# A nanobody against the helical face of a stress-response A/B barrel protein

## The starting interface

The starting design is a 117-residue nanobody that lies against the helices of its target, a stress-response A/B barrel domain-containing protein from Actinomycetes. All structures and binding effects described here are computed, and only experiments could confirm them.

Target sequence: MTIRHIVLFKLKSGIEPDDPRVLSAMAMSRSHGKHIDEIQEWWAGPDVSRRDISYDFAVEGVFADMDAVARYAVHAHHQQGVALWRELATWVVVDLDERFAAQETD

Starting nanobody: QVQLQESGGGLVQPGGSLRLSCAASGSSFSIKDAGWYRQAPGKQREPVAISLSGGVLFYAEPVKGRFTISRDNAQNKVYLQMNSLKPEDTAVYYCWLRRRGESKGSWGQGTQVTVSS

Residues are numbered sequentially along each chain, without an antibody numbering scheme.

Target Arg21 is surrounded by the nanobody's Asp33, Ile50, Leu52, Trp96 and Arg98, and forms a salt bridge with Asp33. Framework residues Tyr37, Pro47 and Trp107 cover target Pro20, Leu23 and Ser24. In CDR2, Val56 and Phe58 meet target Leu84, and the backbone of Leu57 hydrogen-bonds to target Gln80. Framework Glu61 reaches target Ser31 and His35.

Each round makes substitutions in the working design, the best nanobody so far, and is judged against it.

## The CDR contacts with target Arg21 and Leu84

Round 1 combines L57W, F58Y and R98P, and is expected to reduce affinity greatly. The variant cannot be placed reliably on the target, so its new contacts are unknown. Phe58 lies against target Ser24, Ala27, Met28 and Leu84, where an added hydroxyl might fit poorly. The bulk of Trp57 or the rigidity of Pro98 could equally be responsible.

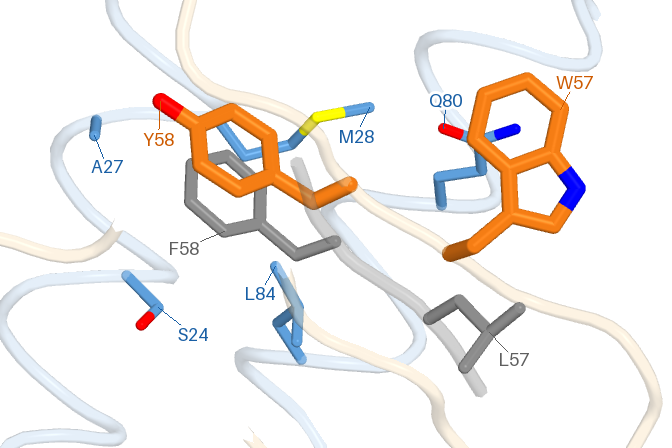
F58Y and L57W near target Ser24, Met28, Gln80 and Leu84, with old side chains in gray, new ones in orange and target residues in blue. Each close-up shows one of several predicted models, with close polar atoms joined by dashes; some don't hold up in repeat predictions, and the text doesn't count them.

In round 2, V56T, W96D and R98K are expected to reduce affinity sharply, and no dependable binding mode emerges. Trp96 covers target Pro20 and Arg21, and a small, charged aspartate cannot supply that broad surface. Thr56 also brings polarity to a position facing target Ala83 and Leu84, while Lys98 keeps a positive charge beside target Arg21.

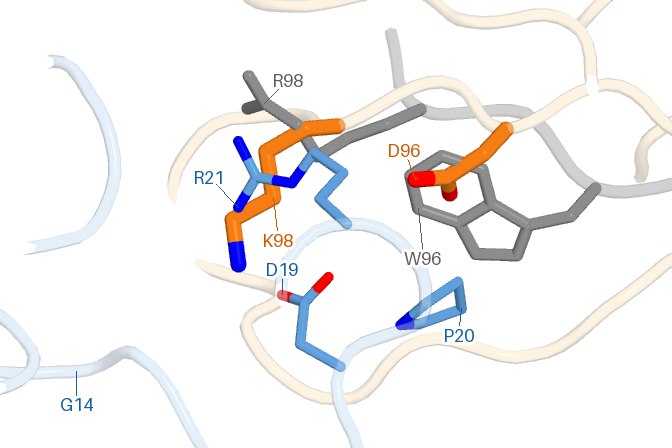
W96D and R98K with target Gly14, Asp19, Pro20 and Arg21.

D33G, R98S and G105H make up round 3, with a large expected reduction in affinity. The complex becomes uncertain. Serine removes a positive charge near target Arg21, but glycine removes the carboxylate that pairs with it. Gly105 has no lasting contact to lose, and the three effects cannot be separated.

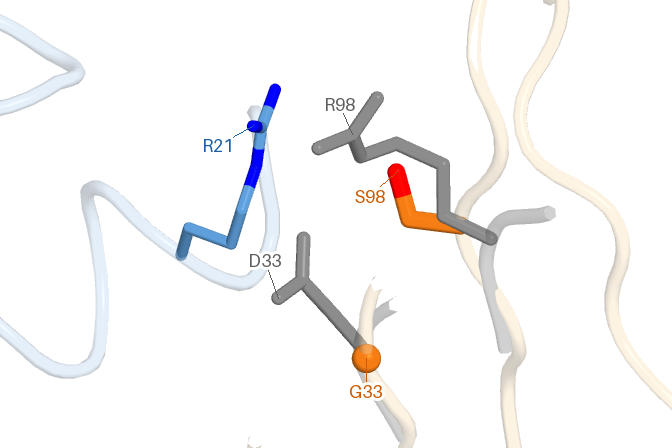
R98S and D33G near target Arg21, with the variant laid onto the earlier design's pose.

Round 4 tests D33S, I50R and F58L, which are also expected to reduce affinity severely. With no trustworthy orientation to inspect, the likely reason comes from chemistry: target Arg21 loses its acidic partner and gains a positive neighbor at position 50. Leu58 also offers less surface than the ring it replaces.

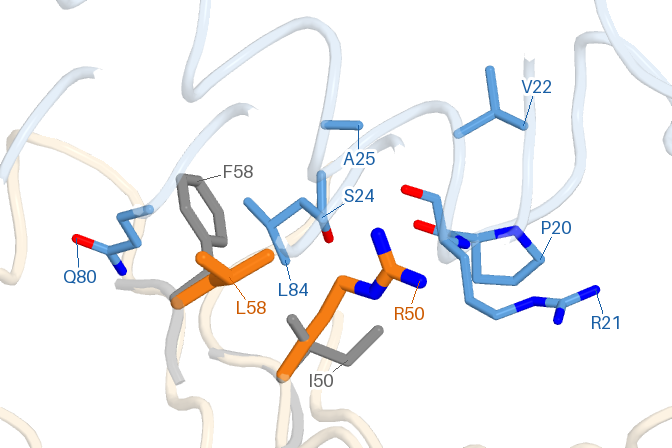
I50R and F58L near target Arg21, Ser24 and Leu84, superimposed on the earlier design's pose.

For round 5, D33L, L52Y and F58Y, the expectation is much lower affinity. Again the nanobody finds no settled position. Leucine cannot form the salt bridge of Asp33, and tyrosine may crowd the space that Leu52 occupies against target Arg21 and Leu84.

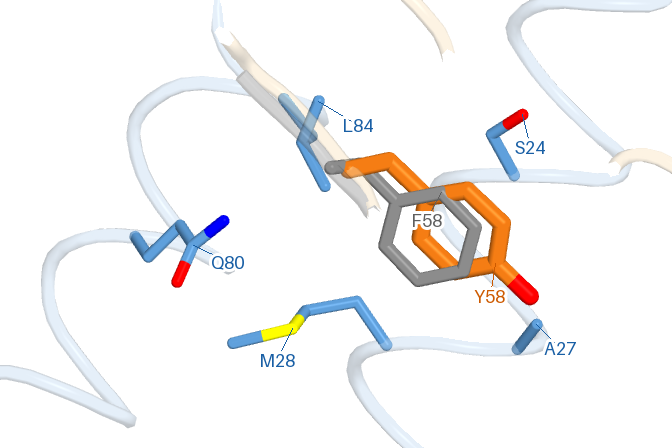
F58Y near target Ser24, Ala27, Met28, Gln80 and Leu84, overlaid on the earlier design's pose.

## CDR3 and the neighboring CDR2 loop

Round 6 makes the single substitution R98L, which is expected to enhance affinity. Arg98 presses against target Arg21, bringing like charges together, whereas Leu98 is neutral and only grazes it. Relief of that repulsion is the likely benefit. Pro98 and Ser98 removed the charge too, but other substitutions may have masked the effect.

Nearby, the nanobody's Lys32 gains a salt bridge to target Glu87, although Lys32 now lies near target Arg21 and Asp33 near target Glu87, both like-charge pairings. R98L is carried into the working design.

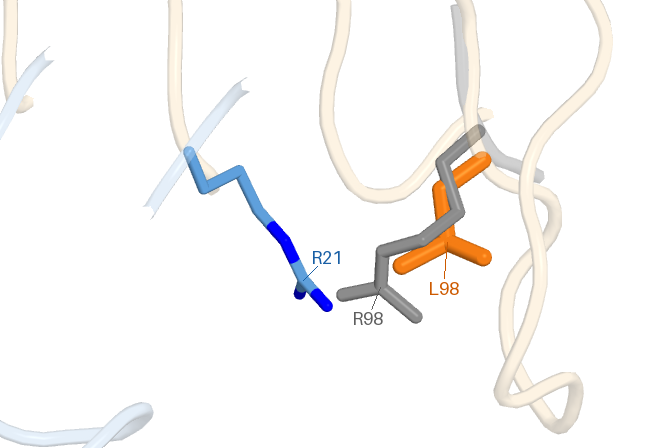
R98L beside target Arg21.

A34V, R99F and S103T, in round 7, are expected to leave affinity about the same. Positions 34 and 99 make no persistent contact before or after. Ser103 brushes target Gly14 and Arg21, and Thr103 brushes only Gly14. Such peripheral changes would alter little at the interface, and they are not kept.

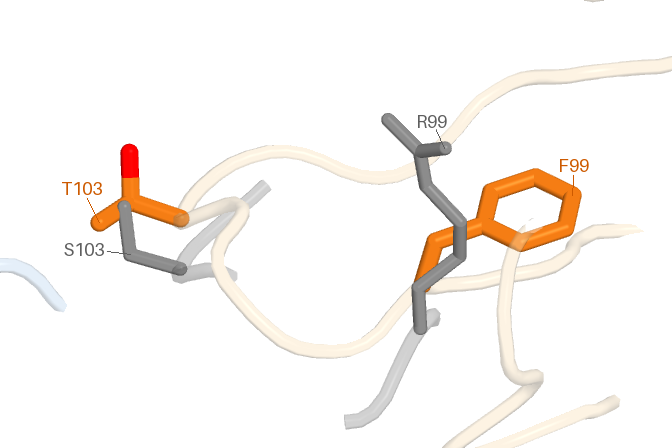
S103T and R99F, with no target residue close enough to be drawn.

Round 8 introduces L52F, S53G and F58Y, and affinity is expected to fall steeply. No reliable complex is obtained. Phe52 may be too large to replace leucine against target Arg21 and Leu84, and Gly53 may loosen the loop near target Glu87. Tyr58 has now appeared in several poor variants, though never alone.

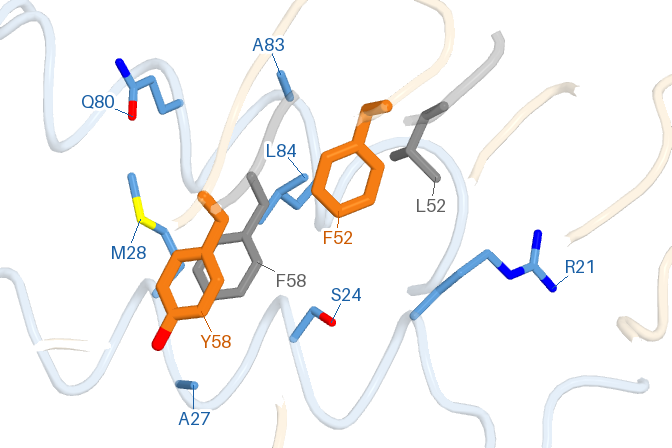
F58Y and L52F with target residues including Arg21, Ser24, Met28 and Leu84.

With L57I, R99F and R100E, round 9 is expected to reduce affinity. The backbone hydrogen bond from position 57 to target Gln80 disappears, while Ile50 picks up contact with target Ser24. Positions 99 and 100 stay clear of the target. The lost bond is a plausible cause, although the charge reversal at position 100 could act indirectly.

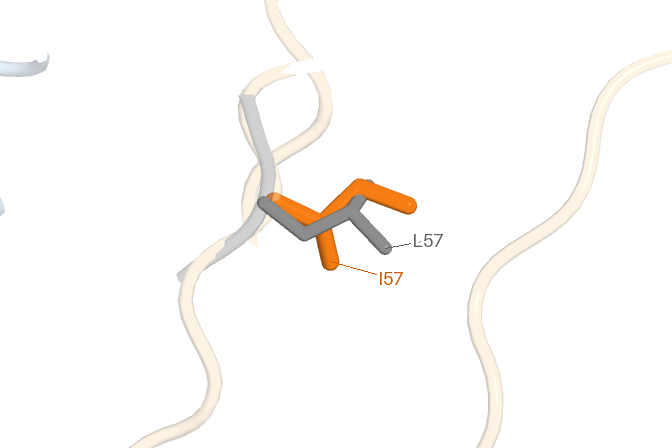
L57I, with no target residue near enough to appear.

## Asp33 and the hydrophobic contacts around it

Round 10 changes one residue, D33H, and is expected to reduce affinity greatly. Asp33 both rests against target Arg21 and pairs with its charge. His33 gives up these contacts and hydrogen-bonds to target Glu87 instead. Neither that bond nor the disappearance of like-charge pairings at positions 32 and 33 compensates. This points to the salt bridge as an anchor, consistent with rounds 3, 4 and 5.

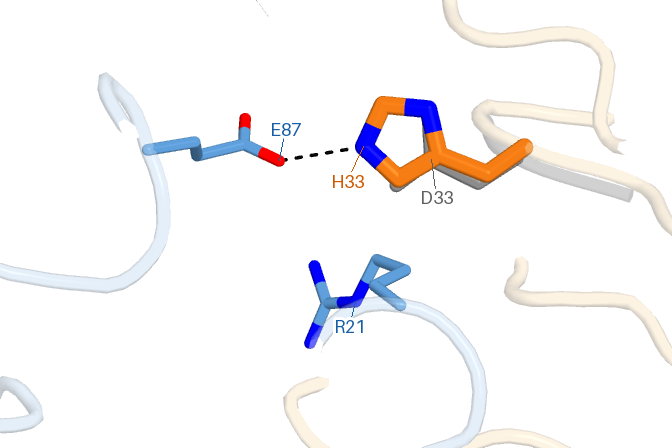
D33H with target Arg21 and Glu87.

In round 11, L52K, F58V and W96F bring a large expected loss of affinity. The binding geometry is unresolved. Lys52 would put a positive charge beside target Arg21, while Val58 and Phe96 shrink side chains that cover target Met28 and Pro20, respectively. Any of these could contribute.

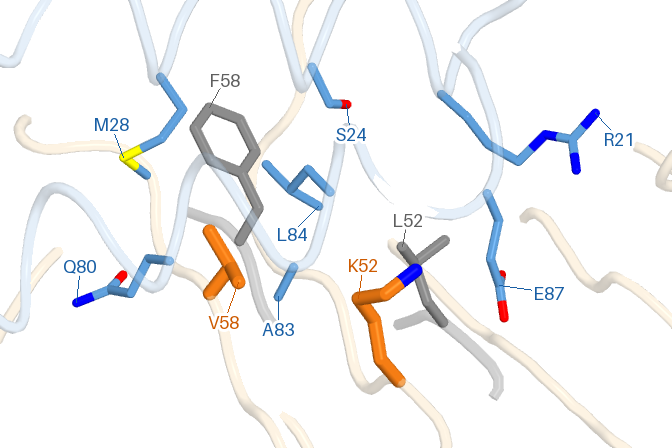
F58V and L52K near target Arg21, Ser24, Met28, Leu84 and Glu87.

D33N, I50Y and F58V are expected to reduce affinity markedly in round 12, where no credible docking is found. Asparagine resembles aspartate in shape but lacks the charge needed for a salt bridge to target Arg21. Tyr50 may crowd that same arginine, and Val58 again shortens the reach toward target Met28.

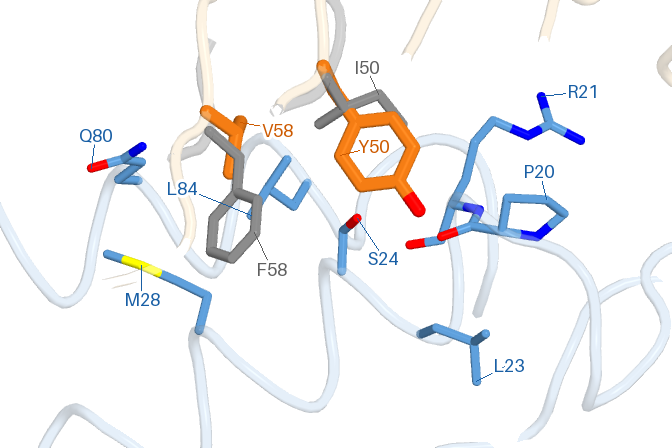
F58V and I50Y near target Arg21, Ser24, Met28 and Leu84, laid onto the earlier design's pose.

Round 13 joins I50H, F58G and L98W, with far lower affinity expected. The nanobody's placement is again in doubt. Rings replace aliphatic side chains at two positions bordering target Arg21, and glycine removes all side-chain contact at position 58. Both crowding and lost packing are possible explanations.

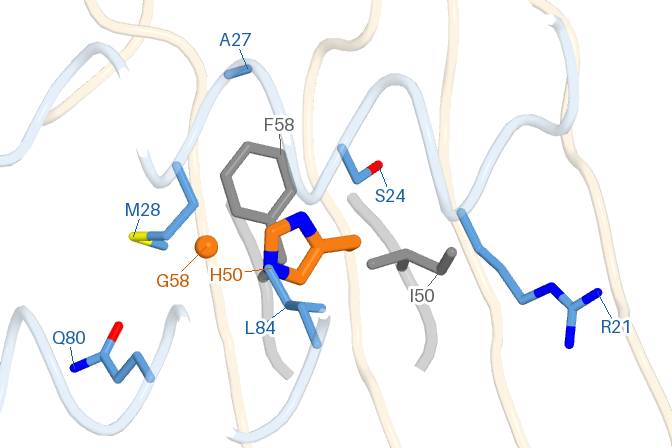
I50H and F58G with target residues including Arg21, Ser24, Met28 and Leu84.

## The CDR2 strand beside target Gln80

Round 14 applies F29S, L57T and F58N, and is expected to enhance affinity. Thr57 preserves the backbone hydrogen bond to target Gln80. Asn58 gives up the ring's contacts with target Ser24 and Met28, but still touches target Leu84 and adds its own hydrogen bond to Gln80. Framework Glu61 gains a hydrogen bond to target His77, while position 29 remains away from the target.

Position 58 therefore need not be aromatic, and a small amide may suit this partly polar surface. No substitution is isolated, however, and all three enter the working design.

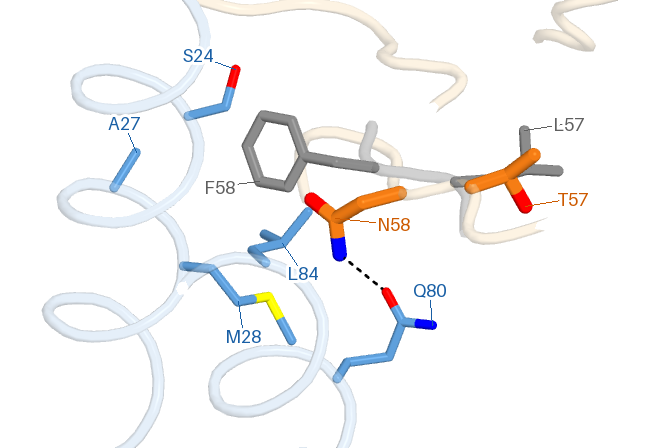
F58N and L57T near target Ser24, Ala27, Met28, Gln80 and Leu84.

T57I, N58F and R99F, in round 15, are expected to reduce affinity substantially. Phe58 recovers its contacts with target Ser24 and Met28, but the side-chain hydrogen bond to target Gln80 is lost, as is the bond from Glu61 to target His77. Phe99 stays off the target. Ile57 keeps its backbone bond this time, so isoleucine does not necessarily break it. The comparison suggests that the polar arrangement is worth more than the restored ring packing.

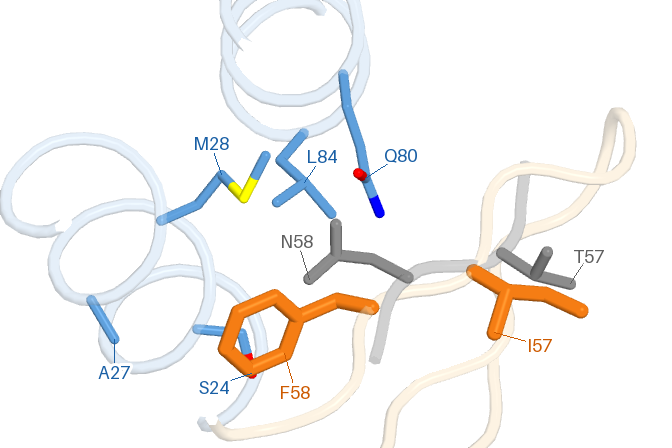
N58F and T57I near target Ser24, Ala27, Met28, Gln80 and Leu84.

## Positions 32, 50 and 52 around target Arg21

Round 16 brings together K32W, L52V and S53E, and a steep drop in affinity is expected. No well-defined complex results. Trp32 cannot keep the salt bridge to target Glu87, and Glu53 would add a negative charge near that same residue. Valine may also be too short to replace Leu52 against target Arg21 and Leu84.

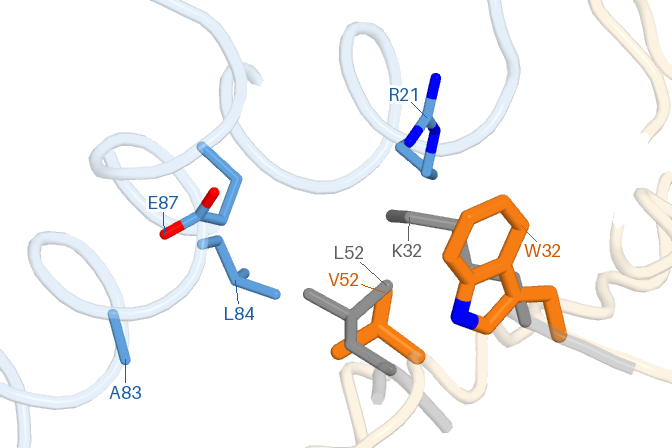
L52V and K32W with target Arg21, Ala83, Leu84 and Glu87.

In round 17, A34V, I50L and S103T are expected to enhance affinity. Ile50 touches target Arg21 and Ser24 at this stage, whereas Leu50 touches only Arg21. Val34 makes no lasting contact, Thr103 skims target Gly14, and Asn58 loses its hydrogen bond to target Gln80.

These contacts do not explain the gain. A34V and S103T were part of the neutral round 7, which hints at a better fit for leucine, but the background and accompanying substitution differ. All three are carried forward.

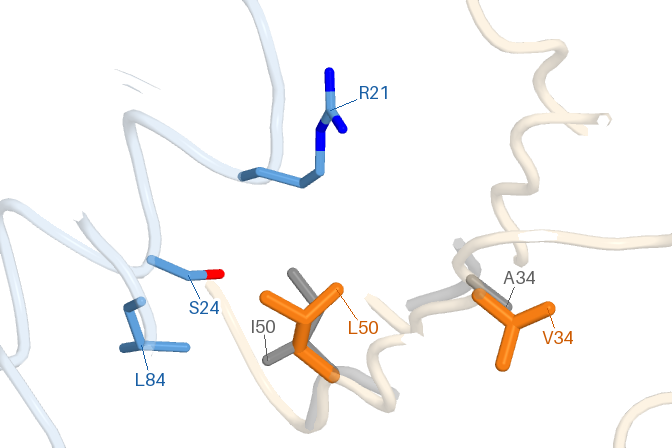
I50L and A34V with target Arg21, Ser24 and Leu84.

Round 18 tests K32R, L50M and L52R, which together are expected to reduce affinity heavily. The variant has no convincing position on the target. All three original side chains lie near target Arg21. Arg52 introduces a positive charge there, Arg32 enlarges an existing charged group, and Met50 exchanges a branched side chain for a more flexible one. Repulsion is a reasonable but unproven explanation.

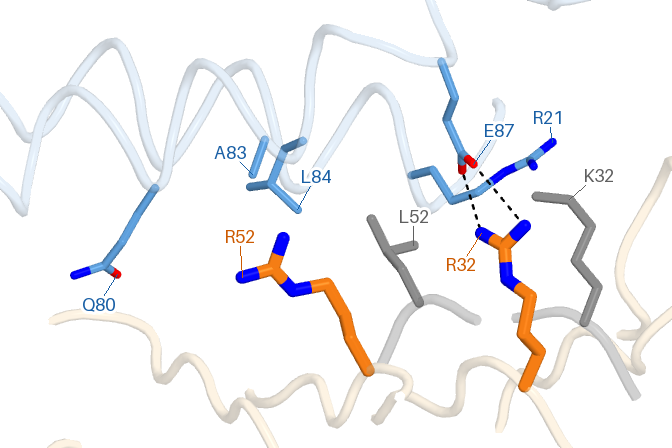
K32R and L52R near target Arg21, Gln80, Ala83, Leu84 and Glu87.

L50G stands alone in round 19 and is expected to reduce affinity greatly. Leu50 lies against target Arg21, while Gly50 makes no sustained contact. The loss can be assigned to this position, and probably reflects the removal of nonpolar support for the arginine's side chain.

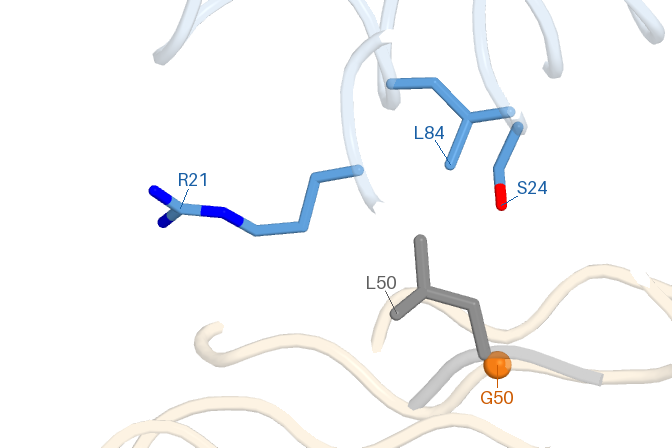
L50G with target Arg21, Ser24 and Leu84.

## The assembled interface

The best design overall comes from round 17 and carries F29S, A34V, I50L, L57T, F58N, R98L and S103T. Its interface is modelled with confidence, and its affinity is expected to be far higher than that of the starting nanobody.

Final nanobody: QVQLQESGGGLVQPGGSLRLSCAASGSSSSIKDVGWYRQAPGKQREPVALSLSGGVTNYAEPVKGRFTISRDNAQNKVYLQMNSLKPEDTAVYYCWLLRRGETKGSWGQGTQVTVSS

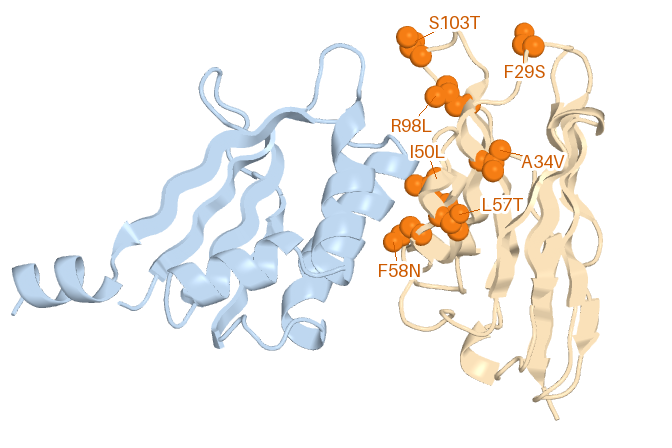
The whole final complex, with the target in pale blue, the nanobody in pale orange and side chains that differ from the start as orange spheres.

## What this target wants from a binder

The predictions favor an interface built around target Arg21, with an acidic partner at binder position 33, a medium-sized aliphatic side chain at 50, and neutral leucine in place of arginine at 98. Single substitutions support each of these. Leu52 and Trp96 complete the surroundings, and Lys32 pairs with target Glu87, but these were changed only in combinations.

Along CDR2, the predictions favor small polar residues, Thr57 and Asn58, with a backbone hydrogen bond to target Gln80 and contact with target Leu84. The side-chain bond from Asn58 appears dispensable. Val56 meets target Ala83, and Glu61 reaches target His35 and His77. Framework Tyr37, Pro47 and Trp107 cover the patch formed by target Pro20, Leu23 and Ser24 in both the starting and final designs, though they were never varied.

The clearest changes to avoid are removing the negative charge at position 33 and emptying position 50. The predictions also discourage extra positive charge beside target Arg21 and, less certainly, bulky rings at positions 50 and 52.